The binder covered a surface of loops and short stretches of strand on its target, a metallo-beta-lactamase domain-containing protein, where hydrophobic patches lay among histidines and charged side chains. All structures and binding effects described here were computed, not observed.

Target sequence: MEISKGVEMLDLDFHGNIIHPILLWDQDMSVLIDTGFPGQMEDLRVAMEKTGVPLDKLKAVILTHQDVDHIGSLPEILQECGDQVHVYSHELDKPYIQGEIPLLKDGHVENPPKGRVDHTVSDGQELPFCGGIRVIHTPGHTLGHISLYLKQSKILIAGDSMYSVNGFLEGIHVPTTPDMNAARLSLKKYVDLDIASVVCYHGGLSNGNVKDRIVELSQGLR

Starting binder sequence: MKETQEEEYERKKKEHADRTAREIAEIKNELRTKPLSKKEEKKLKKKLKLDQMAYKIFLHGFQ

The 63-residue binder met this surface with two helices and a short C-terminal tail. Each round edited the parent sequence, meaning the best design up to that point.

## Round 1: Glu8 to Trp

Binder Glu8, in the first helix, had no steady contact with the target. With Trp in its place, the binder was predicted to underperform the parent sequence, and the edit was dropped. The variant could not be placed reliably on the target, so its contacts offered no explanation.

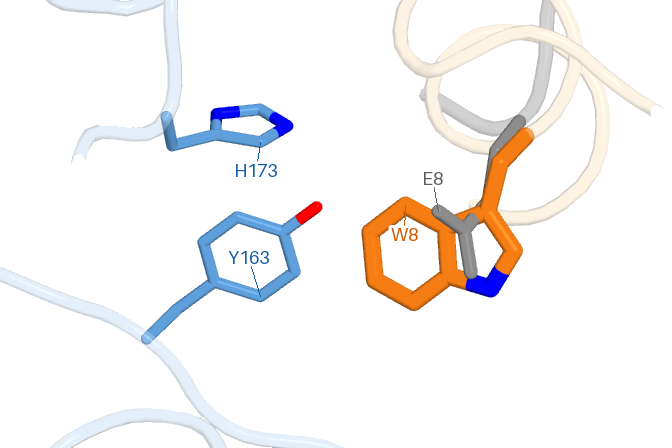
Glu8 to Trp near target Tyr163 and His173, with the old side chain gray, the new one orange and target residues blue. Here and below, any dashes link polar atoms that lie close in one sampled model; a bond that most other predictions lack is treated as absent in the text.

## Round 2: Lys2 to Arg and Phe62 to Leu

Binder Lys2 made no lasting contact, while Phe62 in the tail rested against target Asn17 and Phe37. The edited interface was predicted to be about equal to that of the parent sequence, and neither edit was kept. Arg2 remained free and Leu62 still touched Phe37, suggesting that a smaller hydrophobic group could replace the ring.

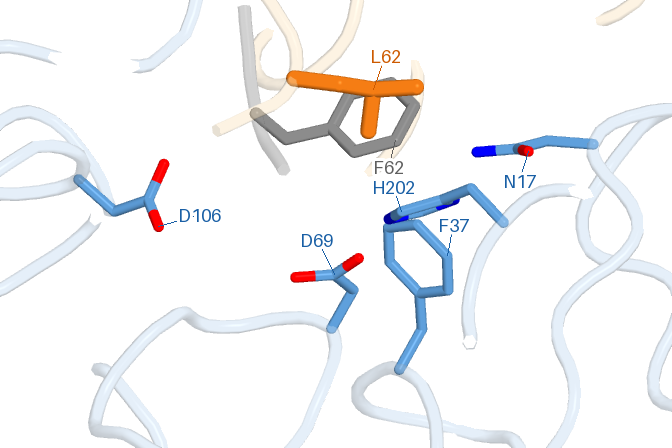
Phe62 to Leu, with target Asn17, Phe37 and Asp69.

## Round 3: Gln63 to His

The binder's terminal Gln63 hydrogen-bonded to target Lys105 and His141 through its backbone, bonded to His173, and touched Thr176 and His202. When His was introduced, the modelled complex was about as tight as before, and the parent sequence stood. His63 lay against target Asp67 and Lys105 and hydrogen-bonded to Asp106 and His202, apparently an even exchange.

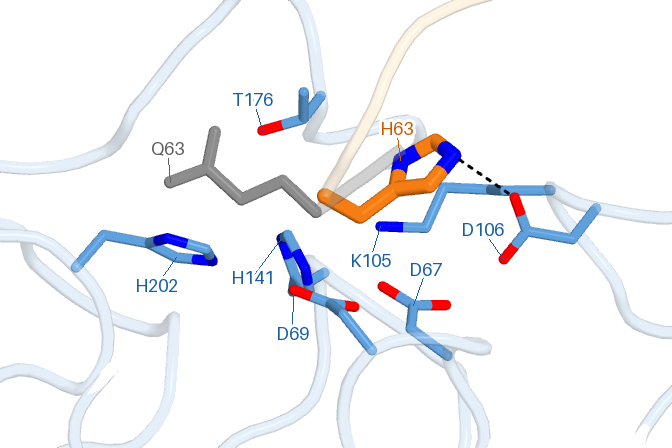
Gln63 to His, with target Asp67, Lys105, Asp106, His141 and His202.

## Round 4: Ala54 to Trp

Binder Ala54, in the second helix, sat against target Phe14. With Trp there, the binder was expected to fall far short of the parent sequence, and the edit was discarded. No dependable bound structure emerged. The indole was probably too large for a site that had held a methyl group.

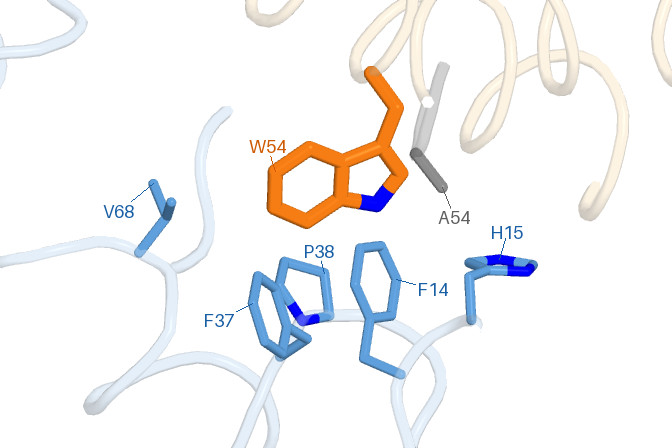
Ala54 to Trp, with target Phe14, His15 and Phe37.

## Round 5: Glu6 to Leu and Tyr9 to Phe

In the binder's first helix, Glu6 grazed target Pro175, and Tyr9 lay across His173, Pro175 and Thr176. The predicted interface for this pair was far worse than that of the parent sequence, which was retained. The variant's placement was uncertain. Losing the tyrosine hydroxyl or the glutamate charge could have been responsible, but the two effects were not separated.

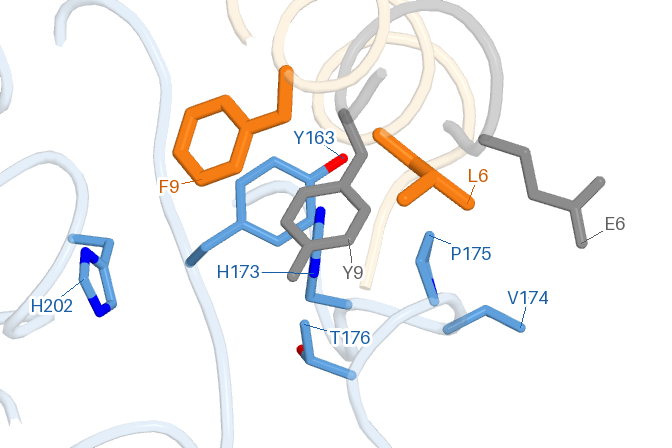
Glu6 to Leu and Tyr9 to Phe, overlaid on the parent sequence's pose, with target His173, Pro175 and Thr176.

## Round 6: His60 to Gln

Binder His60, at the end of the second helix, packed against target His108. When Gln was introduced, the computed complex was much weaker, and the edit was rejected. No reliable binding geometry was found. A flexible amide may have been a poor substitute for a flat ring against the target histidine.

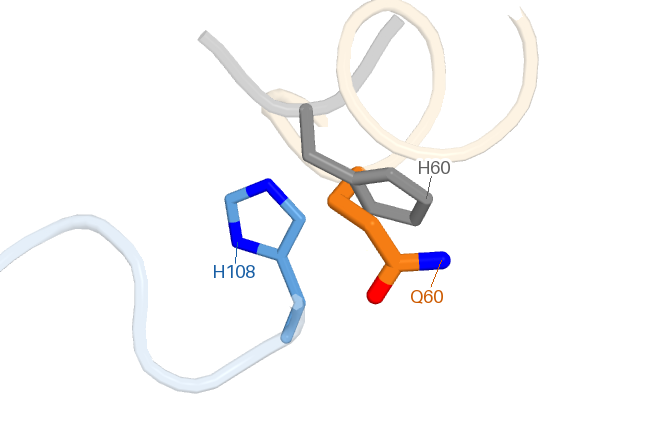
His60 to Gln, overlaid on the parent sequence's pose, with target His108.

## Round 7: Gln63 to Gly

This edit removed the side chain of binder Gln63, a residue that contacted target His173, Thr176 and His202 and made backbone hydrogen bonds to Lys105 and His141. With Gly included, the binder was predicted to outbind the parent sequence, and the edit was carried forward.

Gly63 kept both backbone bonds and added one to target Asp106. The backbone of binder Gly61 gained a bond to target His108, while binder Phe62 lost contact with target Asn17. Glycine's small size and flexibility probably let the tail's backbone settle against these polar loops.

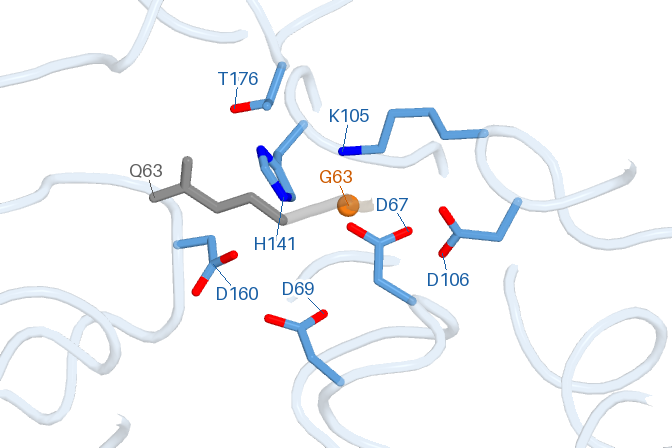
Gln63 to Gly, with target Lys105, Asp106 and His141.

## Round 8: Ala54 to Leu and Phe62 to Met

Binder Ala54 now touched target Phe14 and His15, and binder Phe62 touched target Phe37 and Asp69. The interface with both edits was computed to be roughly level with that of the parent sequence, and neither was adopted.

Leu54 packed against Phe14, whereas Met62 only brushed target Lys105, Asp106 and Thr176. First-helix contacts also shifted: binder His16 left target His15, Gly16 and Asn17 for Phe14, binder Arg19 hydrogen-bonded to His15, and binder Gln5 reached His173. Position 54 thus appeared to accept a moderate aliphatic group, at least in this pairing.

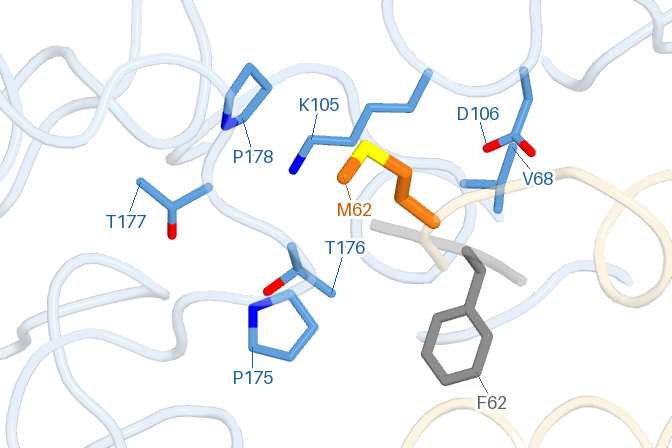
Phe62 to Met, with target Lys105, Asp106 and Thr176.

## Round 9: Gln5 to Leu

Binder Gln5, early in the first helix, hydrogen-bonded to target Tyr163 and the backbones of Ile172 and Val174, and packed against Tyr163, Val174 and Pro175. When Leu was introduced, the predicted complex was weaker, so Gln5 stayed. Leu5 touched only Pro175. Its side chain, similar in size but nonpolar, could not replace the amide's hydrogen bonds, which likely explained the loss.

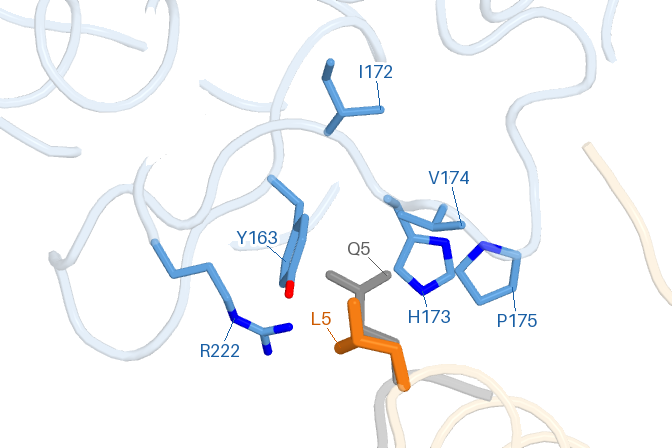
Gln5 to Leu, with target Tyr163, Ile172, Val174 and Pro175.

## Round 10: Tyr9 to Glu and Phe58 to Ser

Binder Tyr9 covered target His173, Pro175 and Thr176, while Phe58, in the second helix, covered target Phe14, His15 and Asn17. Carrying both edits, the binder was expected to trail the parent sequence by a wide margin, and the pair was dropped. The variant had no well-defined position on the target. Replacing two aromatic rings with smaller polar groups plausibly stripped packing from both helices, though neither edit could be blamed alone.

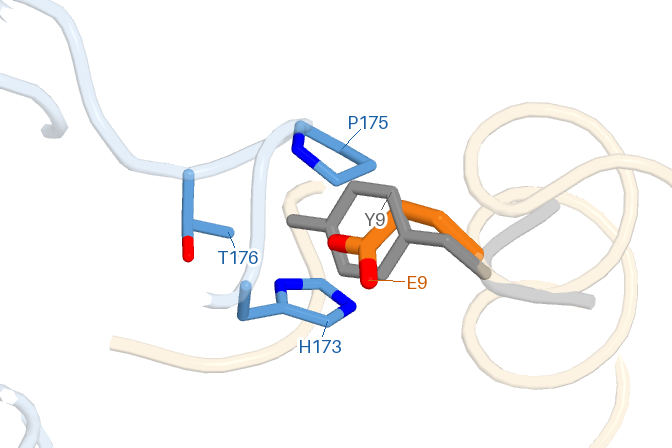
Tyr9 to Glu, with target His173, Pro175 and Thr176.

## Round 11: Ala54 to Glu

The methyl group of binder Ala54 faced target Phe14 and His15. The modelled interface for Glu was far poorer than that of the parent sequence, and Ala was kept. New contacts could not be assigned with confidence. Because the similarly sized Leu had been tolerated in round 8, the likely cost was burying a charge against Phe14.

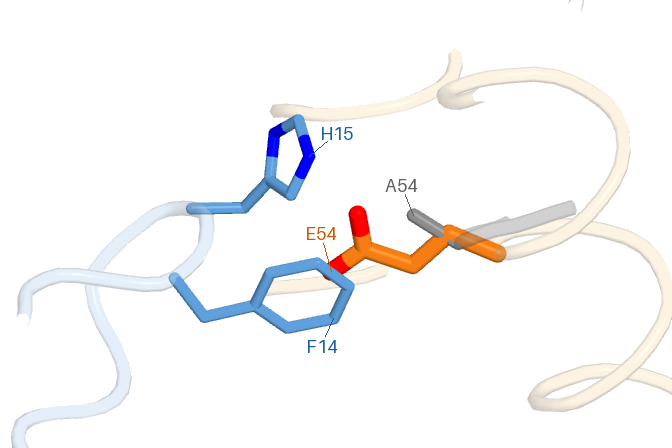
Ala54 to Glu, overlaid on the parent sequence's pose, with target Phe14 and His15.

## Round 12: Met53 to Gln and Leu59 to Lys

In the binder's second helix, Met53 leaned on target Pro38, and Leu59 had no persistent target contact. When both edits were introduced, the predicted complex was tighter, and both entered the parent sequence. Gln53 hydrogen-bonded to the backbone of target Glu110, a residue already salt-bridged to binder Lys56, while Lys59 stayed off the interface. The new bond was a plausible cause, but an indirect contribution from Lys59 could not be excluded.

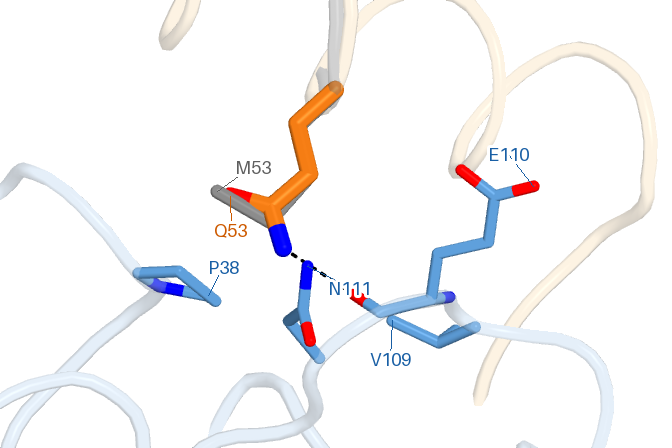
Met53 to Gln, with target Pro38 and Glu110.

## Round 13: Glu8 to Arg

Binder Glu8 still lacked a steady partner on the target. With Arg at this position, the binder was predicted to outbind the parent sequence, and the edit was kept. Arg8 made only glancing contact with target Tyr163 and Val165, too little to explain the gain clearly. A flexible, positive side chain may have suited this edge better than either an acid or the rigid Trp of round 1.

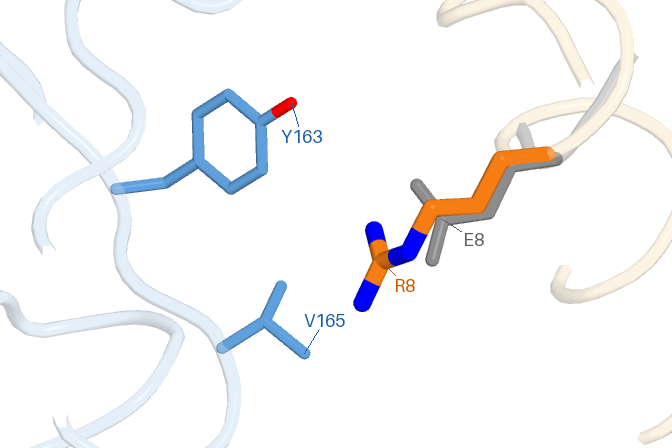
Glu8 to Arg, with target Tyr163 and Val165.

## Round 14: Ile27 to Leu

Binder Ile27 lay in the first helix, away from the target. The predicted interface for Leu was comparable to that of the parent sequence, which went unchanged. Leu27 formed no steady target contact either, consistent with a conservative exchange outside the binding surface.

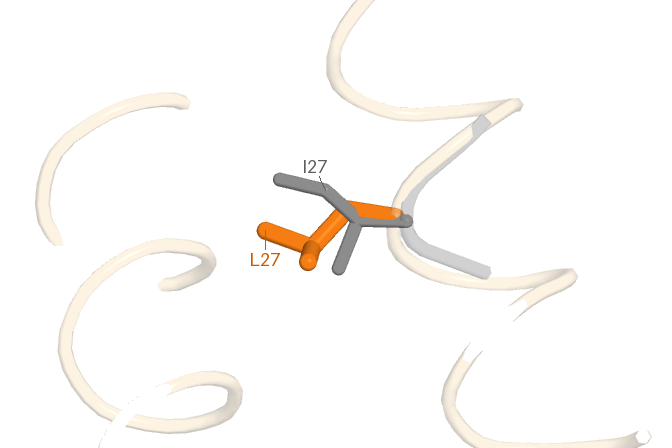
Ile27 to Leu, with no target residue near enough to be drawn.

## Round 15: His16 to Gly

Binder His16, midway along the first helix, hydrogen-bonded to the backbone of target His15 and touched Gly16 and Asn17. When Gly was introduced, computed binding was essentially no different, and His16 was retained.

The new glycine only skimmed His15. Binder Arg19 took over the bond to the His15 backbone and binder Ile57 reached target Phe37, while binder Arg19, Gly61 and Phe62 lost contacts with target Gly16, His108 and Asp69, respectively. The gains may have offset the losses.

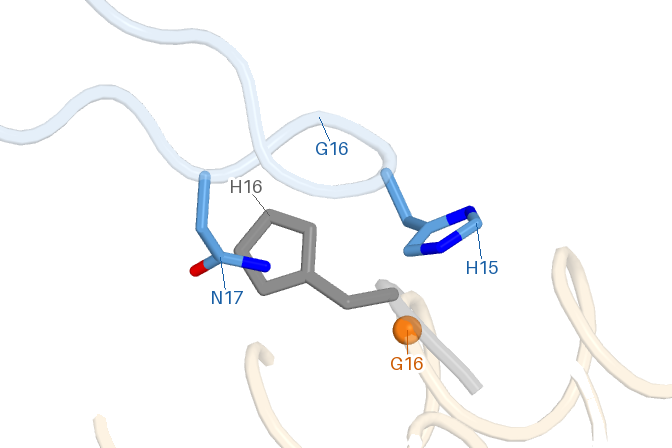
Binder His16 to Gly, with target His15, Gly16 and Asn17.

## The resulting design

The best design combined Glu8 to Arg, Met53 to Gln, Leu59 to Lys and Gln63 to Gly. It was predicted to bind far better than the starting binder, and its interface was modelled with confidence.

Final binder sequence: MKETQEERYERKKKEHADRTAREIAEIKNELRTKPLSKKEEKKLKKKLKLDQQAYKIFKHGFG

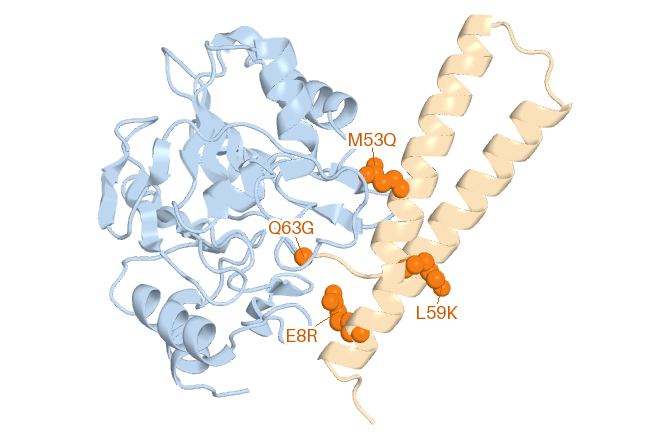
The final complex, with the target pale blue, the binder pale orange and side chains that differ from the start as orange spheres.

On the binder's first helix, the predictions favored a hydrogen-bonding amide at position 5, facing target Tyr163 and the nearby backbone, and Arg at position 8. On the second, they favored a small or moderate nonpolar residue at 54 against target Phe14, and His at 60 against target His108. Gly at 63 suited the tail, whose backbone bonded to target Lys105, Asp106 and His141. Support for Glu6 and the aromatic Tyr9 and Phe58, and for polar Gln53 with Lys59, came only from paired edits. Positions 16, 27 and 62 tolerated the substitutions tried.

The predictions argued against great bulk or negative charge at 54, Leu at 5, Trp at 8, Gln at 60, and replacing Tyr9 together with either Glu6 or Phe58.